Editing a minibinder against DNA polymerase III subunit chi

The target was the chi subunit of DNA polymerase III from Pseudomonadota: MTRIDFHLNVSDHLLYTCRLIRKAYGSGLKIVCYSTRPEVLENLDKLLWTFSEEDFLPHVLSGHPGVADTPIVLTDKADDISHYDLLINLDEQWPPFFARFERLVEIVGTDESNKALARQRYKFYKERGYPLNTFDRATA

The starting binder was an 83-residue helical miniprotein: SDREALRKFARAVRKFYIALERGELTPEVVQENAEEIISYVPEITDKKLRRLYFTQLIYLLEKQGKHELAREVKEFAEELERQ

Computed backbone of the complex, before any changes:
Amino acid sequence: MTRIDFHLNVSDHLLYTCRLIRKAYGSGLKIVCYSTRPEVLENLDKLLWTFSEEDFLPHVLSGHPGVADTPIVLTDKADDISHYDLLINLDEQWPPFFARFERLVEIVGTDESNKALARQRYKFYKERGYPLNTFDRATA
Amino acid sequence: SDREALRKFARAVRKFYIALERGELTPEVVQENAEEIISYVPEITDKKLRRLYFTQLIYLLEKQGKHELAREVKEFAEELERQ
């Protein structure tokens, strides 16, 4: 059953996501990042190229021929997913395929509209009996 | 070591990506940067890791519209695998 962690009060979603990807990748995990907003995926793609001078984080957008062999995948759909260690949700809606994954991380910002949508996702998971944990990142 | 080669790769790719995004490179300089990055990959002894890193360079070049160079990198990677 998917373990779901909410990371709350994150001030910079994409930078935080890069740090989380680096940590998870360094531990041997494979990562999928989900959003339905193409600018979110494109901005994350760009940031992963430049985030660290020392660590190279192999990644692709879904639809690229290299997806199956790449440990970090950025996607808006289920079609290209070949690994199920860690899902990071960057979207306002839950990923429809989340239950295939061992772990799901929800990243919640500081503004009230983002928090309100995150509470709806939290309620959705809770009502379905998924194990939930919360982590406050306000002092990052 | 593979770790040292990976670090050299990472630095070179980051620099290259930034310059490509800015549109600051002549075709000759694009070729020179790609050749530098490729020169670090044979130092990687793990074949799966080597293949992954070539795939990443190919992906970068394709995203930047450098399709002929991406094909050249792919051909080089395939030749290296036969060794």
């Amino acid at each position: 059953m998917t373990r779901i962690d909410f990371h709350l009060n994150v001030s910079d979603h994409l930078l935080y996501t890069c740090r989380l990807i680096r940590k998870a990748y360094g531990s041997g995990l494979k990562i999928v990042c989900y959003s339905t907003r193409p600018e979110v995926l494109e901005n994350l793609d760009k940031l992963l190229w430049t985030f660290s001078e020392e660590d190279f984080l192999p990644h692709v957008l879904s639809g690229h021929p290299g997806v199956a062999d790449t440990p970090i995948v950025l996607t808006d759909k289920a079609d290209d997913i070949s690994h199920y260690d860690l899902l990071i949700n960057l979207d306002e809606q839950w990923p429809p395929f989340f239950a295939r994954f061992e772990r799901l991380v929800e990243i919640v910002g500081t503004d009230e509209s983002n928090k309100a949508l995150a509470r709806q996702r939290y309620k959705f998971y809770k009502e379905r009996g998924y194990p939930l944990n919360t982590f406050d990142r306000a002092t990052a | 070591s593979d770790r040292e080669a990976l670090r050299k790769f990472a630095r070179a790719v980051r620099k290259f990506y930034i310059a490509l995004e800015r549109g600051e490179l002549t075709p000759e300089v694009v070729q020179e940067n790609a050749e530098e990055i490729i020169s670090y990959v044979p130092e990687i002894t793990d074949k799966k890791l080597r293949r992954l890193y070539f795939t990443q360079l190919i992906y970068l070049l394709e995203k930047q519209g450098k399709h002929e160079l991406a094909r050249e990198v792919k051909e080089f990677a395939e030749e290296l695998e036969r060794q």

The site on chi spanned a helix bearing D45, K46, W49 and T50, a loop running through E53, E54, F56 and P58, and a strand from H59 to L61, with H64 and P71 in loops nearby. The binder met this surface with its first and third helices. All structures were computed, and every verdict on binding came from a prediction about the interface, not from a measurement. Each candidate was made from, and compared with, the best design up to that point, called the template. Edits always refer to binder residues.

1. The candidate R11->K + K63->P was predicted to bind worse, and the template stayed. R11, in helix 1, had formed a salt bridge with target E54, whereas lysine only grazed target E53. K63, in helix 3, had paired with target E42 and D45, and proline made no lasting contact. Proline also lacks the amide hydrogen that a helix needs, so it may have disturbed the backbone, but the effects of the two edits could not be separated.

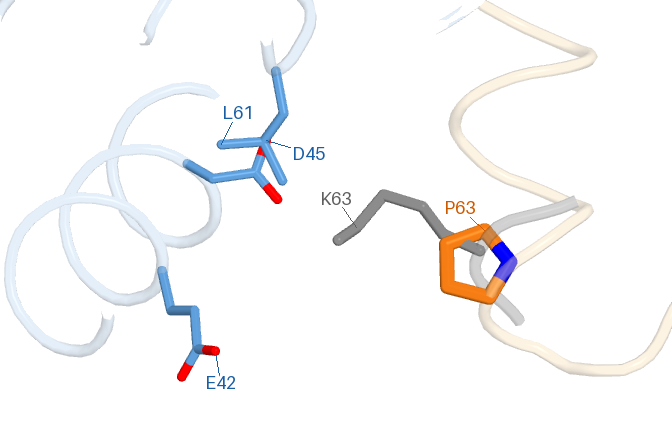
The K63->P edit beside target E42, D45 and L61, with the old side chain in gray, the new one in orange and target residues in blue. Here and below, any dashes link polar atoms that lie close in one sampled model; the description keeps to bonds found in a majority of the models.

2. Y17->F left predicted binding about the same and was not kept. In helix 1, phenylalanine lay against target K46, W49 and T50, just as tyrosine had. The two differ only by a hydroxyl group, which suggested that the ring supplied what this patch needed.

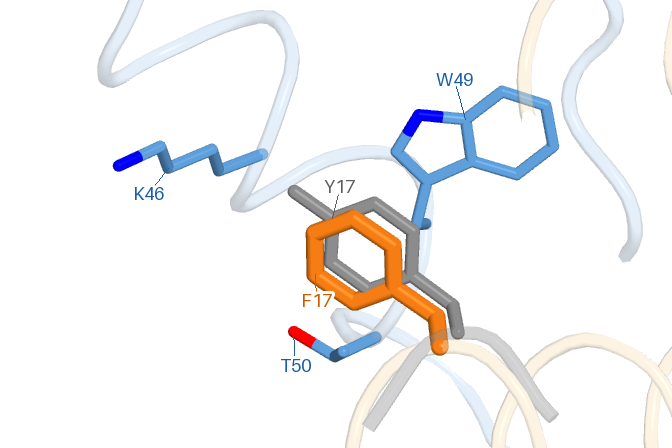
The Y17->F edit with target K46, W49 and T50.

3. With Q56->I, the binder was far less likely to bind, by the model, and the edit was discarded. Binder Q56, in helix 3, had rested against target W49, F56, P58 and H59 and formed a hydrogen bond to the H59 backbone. Isoleucine kept the nonpolar contacts but lost H59 altogether. Its branched hydrocarbon side chain cannot form hydrogen bonds, so it probably left a backbone group of the target without a partner.

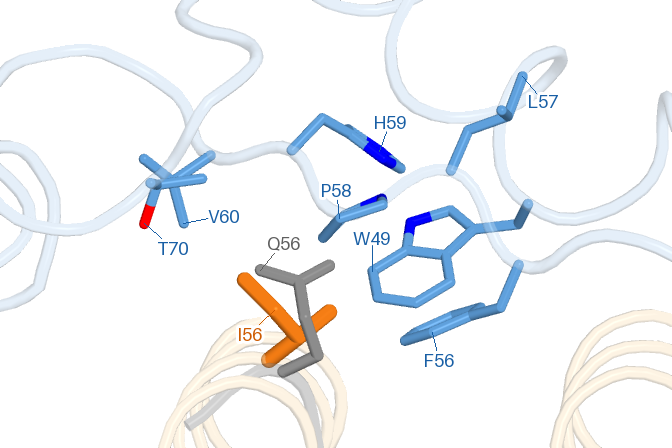
The Q56->I edit among target W49, F56, P58, H59 and their neighbors.

4. Q31->R was computed to be favorable, and this candidate became the template. Position 31 lay in helix 2, and neither residue made steady contact with chi, so the contacts did not explain the gain. An effect on the binder's own helices, or a distant attraction to the acidic residues of the site, was possible but unproven.

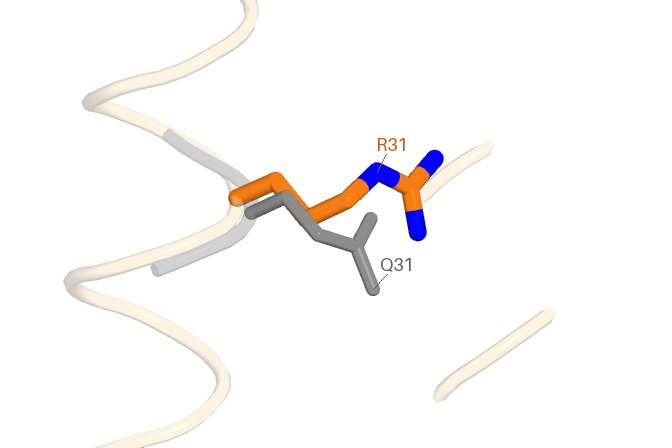
The Q31->R edit, with no target residue close enough to be drawn.

5. The model found little difference for L60->M, which was not carried forward. Leucine and methionine at this helix 3 position both leaned on target W49. Either nonpolar, aliphatic side chain appeared adequate to cover part of the indole ring.

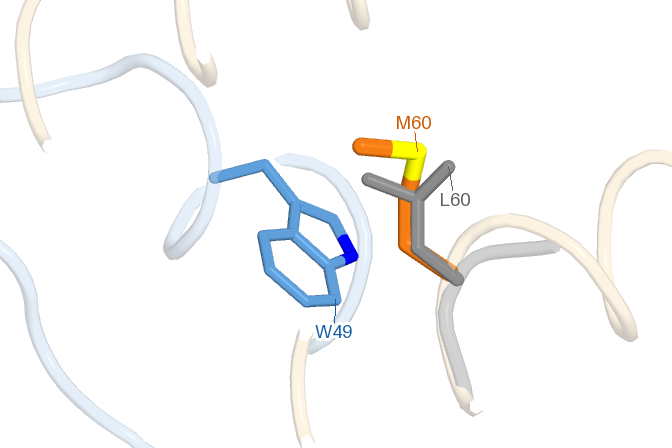
The L60->M edit next to target W49.

6. L60->Y was predicted to bind worse and was set aside. Tyrosine still touched target W49, but the surrounding contacts shifted. Binder L6 and L52 reached target F56, and binder F9 reached W49, while binder A10 lost F56 and binder R14 and I18 no longer rested on target T50. The bulky ring probably fitted poorly where leucine and methionine had fitted, and changed how helix 1 sat.

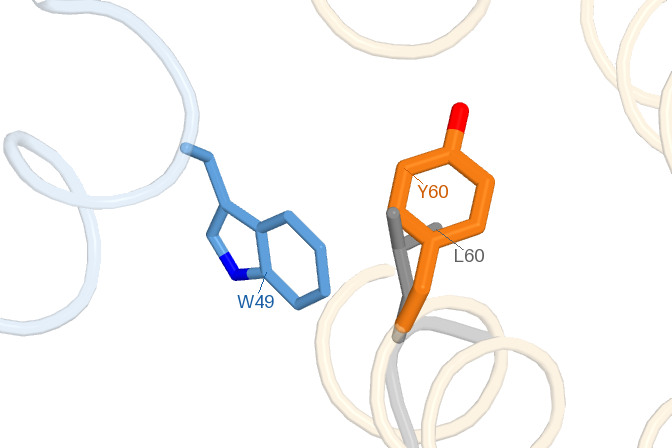
The L60->Y edit next to target W49.

7. E62->D was computed to be roughly neutral, so the template was unchanged. The shorter acid, in helix 3, preserved the hydrogen bond that glutamate made to target H64. Binder Y59 gained contact with target D45 and L61, and binder K63 with L61. The salt bridges from binder R11 to target E54 and from K63 to D45 disappeared, suggesting that they were either minor or readily compensated.

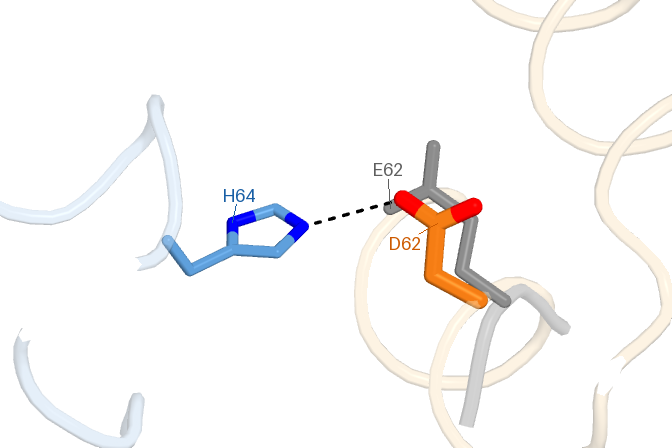
The E62->D edit beside target H64.

8. The pair L52->K + Q56->E made binding far less likely, by the model, and was rejected. Binder L52, in helix 3, had covered target P58 and P71, while Q56 had bonded to the target H59 backbone. The candidate could not be placed reliably on chi, so its new contacts were unknown. Burying charges against this largely nonpolar patch would be costly, and glutamate lacks glutamine's hydrogen bond donor, but neither edit could be blamed alone.

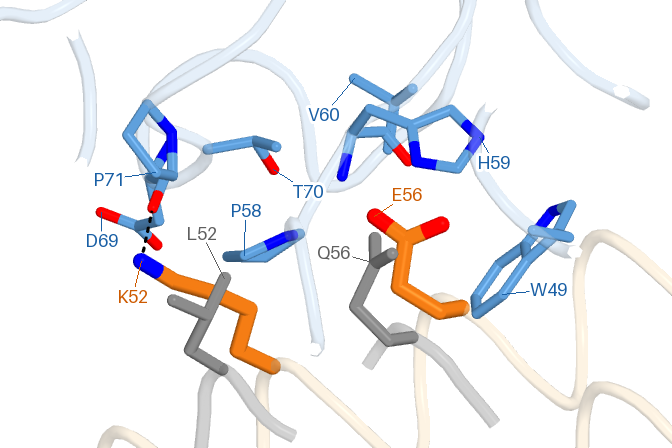
The Q56->E and L52->K edits near target W49, P58, H59 and P71.

9. F9->M + Y59->R was predicted to bind far worse, and the template stood. Binder F9, in helix 1, had touched target F56, a contact that methionine did not sustain. Binder Y59, in helix 3, had lain against target W49, H59, V60 and H64, with hydrogen bonds to D45 and the L61 backbone. Arginine gave up W49 and L61 but formed a salt bridge with D45 and hydrogen bonds with H59, while binder K63 lost target E42. The new polar contacts evidently did not offset the cost, which could have come from either edit.

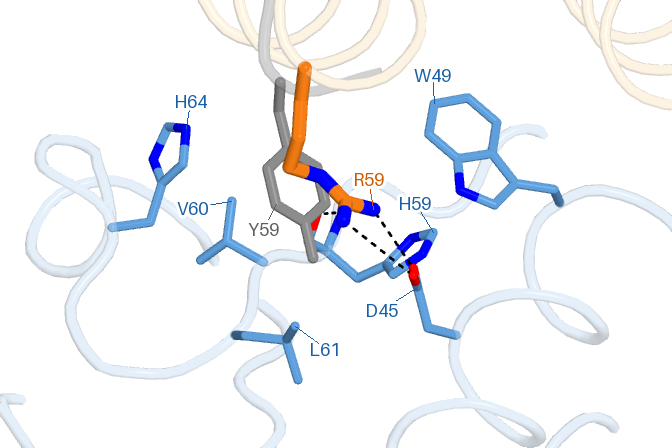
The Y59->R edit among target D45, W49, H59, V60, L61 and H64.

10. For Y59->H, predicted binding barely changed, and tyrosine was retained. The smaller ring touched and hydrogen-bonded to target H64 but gave up tyrosine's other contacts. Binder A10 gained target D55, and binder K63 lost target E42. Tyrosine's hydrogen bonds thus seemed replaceable. Their loss was therefore an unlikely explanation for candidate 9, leaving the loss of F9 or the introduction of arginine as more plausible causes.

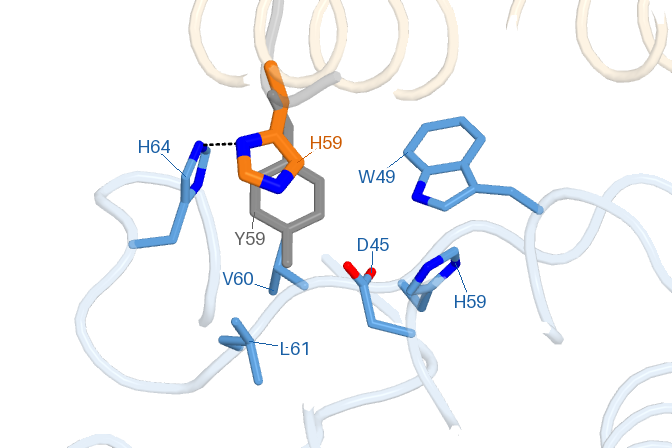
The Y59->H edit among target D45, W49, H59, V60, L61 and H64.

11. The edit E21->P was computed to be strongly unfavorable and was dropped. Glutamate, in helix 1, had only brushed target K46, and proline made no stable contact. Binder I18 lost target T50, while binder R51 gained a salt bridge with target D69 and binder T55 reached target G66. So faint an original contact hardly accounted for the penalty. More likely, proline distorted the helix and shifted the binder.

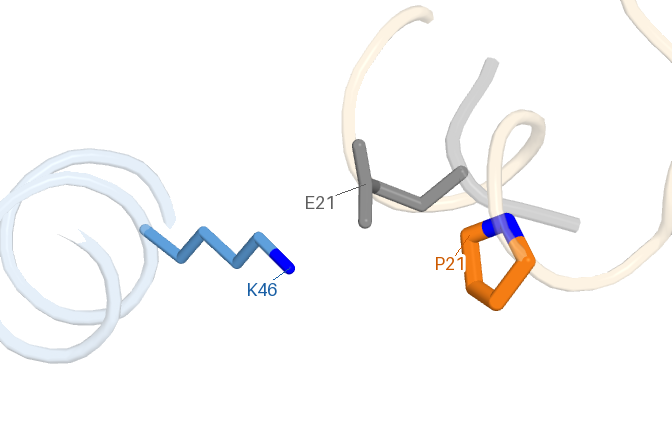
The E21->P edit near target K46.

12. A10->P left the binder less likely to bind, by the model, and was not adopted. Proline touched target F56 as alanine had. Binder R11 lost its bridge to target E54 and binder Y59 gained contact with target D45, but both changes had occurred harmlessly in candidate 7. Strain from a proline within helix 1 was the more plausible cause.

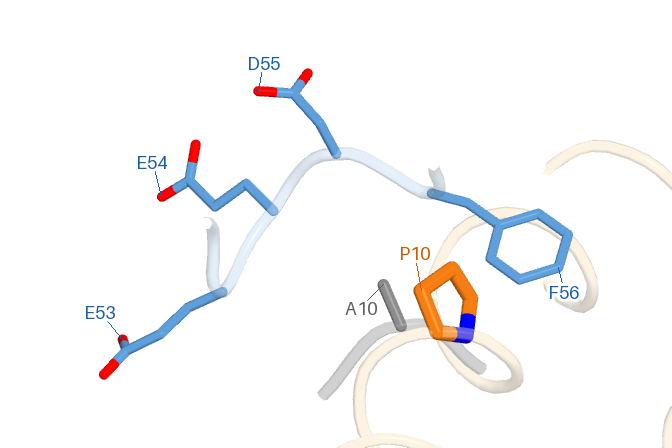
The A10->P edit beside target E53, E54, D55 and F56.

13. Together, N33->D + K63->R were predicted to bind about as well as the template, which remained in place. Position 33, in helix 2, had no steady contact with chi before or after. Arginine at 63 preserved the positive charge and the salt bridges to target E42 and D45, and added a contact with target L61 that brought no evident benefit.

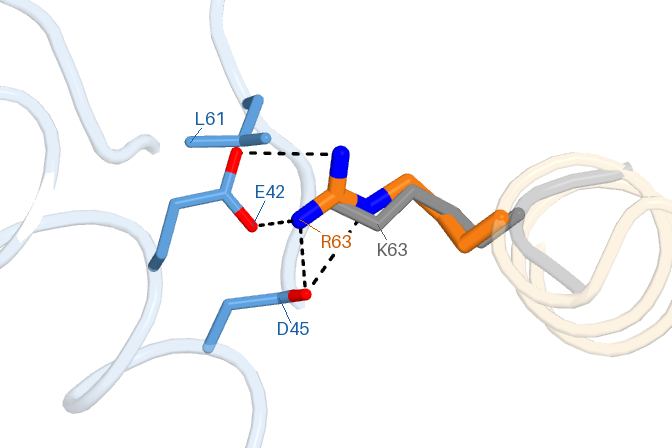
The K63->R edit with target E42, D45 and L61.

14. The candidate Y17->K + Q56->F was predicted to bind far worse and was discarded. The model found no dependable arrangement for the complex. Lysine removed the ring that had covered target K46, W49 and T50 and would have put a positive charge near K46. Phenylalanine was bulkier than binder Q56 and could not bond to the target H59 backbone. Either could have been harmful, although the result agreed with the earlier penalties for replacing Q56.

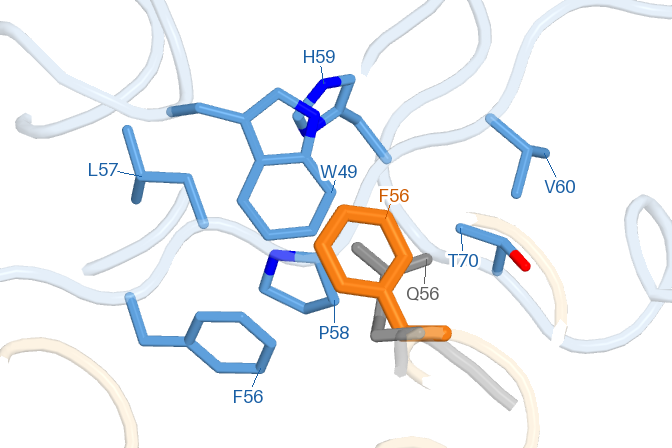
The Q56->F edit among target W49, F56, P58, H59 and their neighbors.

15. On its own, K63->R was computed to be neither favorable nor unfavorable, and lysine stayed. Arginine again paired with target E42 and D45 and touched L61. The match with candidate 13 implied that N33->D had also made little difference.

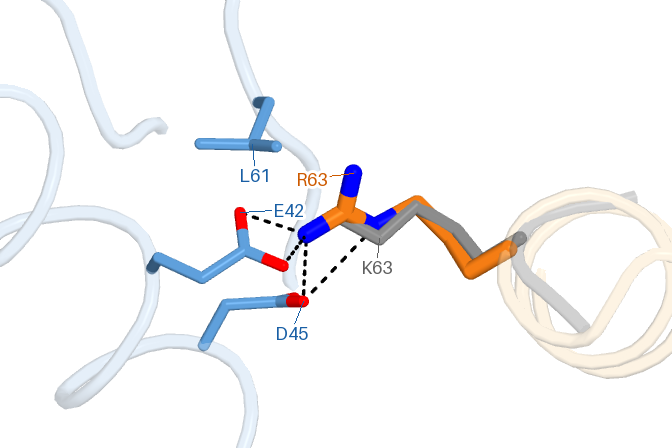
The K63->R edit, made alone, with target E42, D45 and L61.

16. K63->D left the binder about as likely to bind, by the model, and was not kept. Aspartate lost the bridges to target E42 and D45 and only skimmed target H64. Binder Y59 lost target W49 and its hydrogen bonds to D45 and L61 but reached G66, and binder A10 gained target D55. Tolerance of a reversed charge suggested that the bridges from position 63 contributed little. The penalty in candidate 1 more likely arose from proline itself or from R11->K.

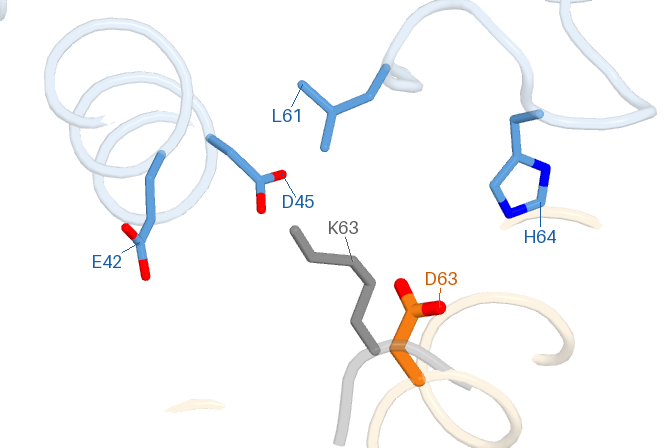
The K63->D edit near target E42, D45, L61 and H64.

17. R14->Y was computed to be unfavorable, so arginine remained. Both residues, in helix 1, lay against target T50 and E53, but only arginine formed a hydrogen bond to the T50 backbone. Binder I18 also lost its contact with T50. A long, flexible, positively charged donor probably suited this spot, where the target helix gave way to an acidic loop, better than a rigid ring.

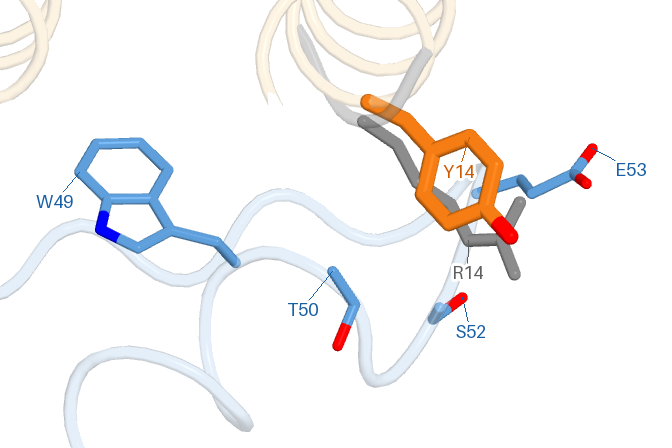
The R14->Y edit beside target W49, T50, S52 and E53.

18. With Y17->F + Y53->H, the binder was predicted to bind better, and this candidate became the template. Binder F17 kept the contacts with target K46, W49 and T50, and binder H53, in helix 3, touched target F56 as tyrosine had. Binder E21 gained a salt bridge with K46. Because Y17->F alone had been neutral on the earlier template, the gain may have come from histidine or from the combination, but Y53->H was never tried alone.

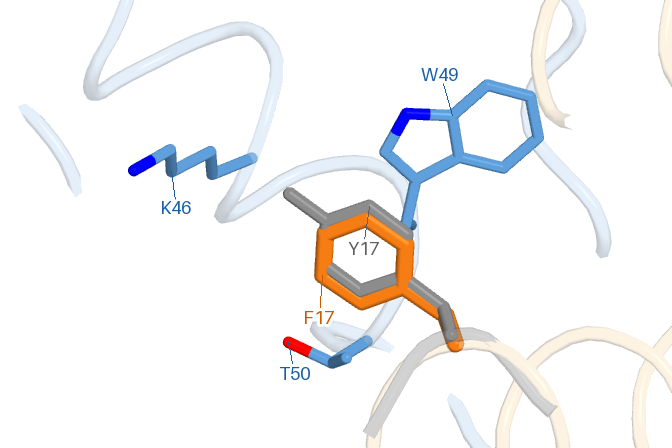
The Y17->F edit with target K46, W49 and T50.

The best design overall carried Y17->F + Q31->R + Y53->H and was predicted to bind far better than the start, with a confidently modelled interface. Its sequence was: SDREALRKFARAVRKFFIALERGELTPEVVRENAEEIISYVPEITDKKLRRLHFTQLIYLLEKQGKHELAREVKEFAEELERQ

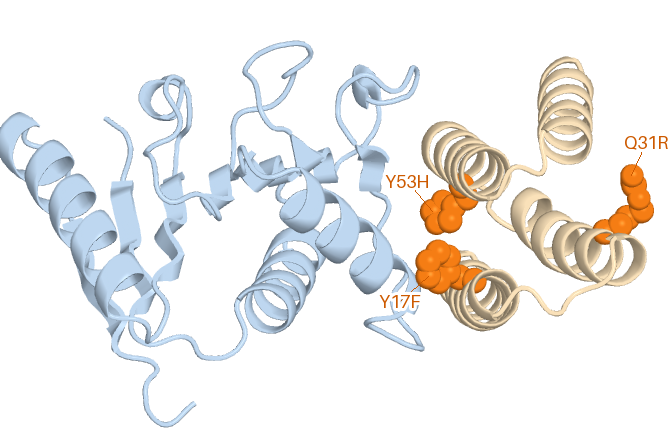
The whole final complex, with the target in pale blue, the binder in pale orange and the side chains that differ from the start as orange spheres.

For this target, the predictions favored a largely nonpolar face over W49, F56 and the nearby prolines, held by hydrogen bonds to the target backbone. Binder position 56 looked especially demanding, since every candidate without the glutamine that bonded to target H59 was predicted to bind far worse. Arginine at binder position 14, bonded to target T50, was preferred to tyrosine. Around target W49, the model accepted either tyrosine or phenylalanine at binder position 17, and leucine or methionine, but not tyrosine, at 60. Binder F9 on target F56 and binder L52 on target P58 and P71 appeared worth keeping, although each was changed only alongside another edit.

The predictions also favored arginine at binder position 31, for reasons the contacts did not reveal, and histidine at 53 in company with F17. The rim was more permissive: binder position 59 accepted tyrosine or histidine, 62 either acid, and 63 either charge. The changes to avoid, by the model, were prolines in the contacting helices, extra bulk at 60, the loss of either backbone hydrogen bond from 14 or 56, and probably charged side chains on the nonpolar center of the site.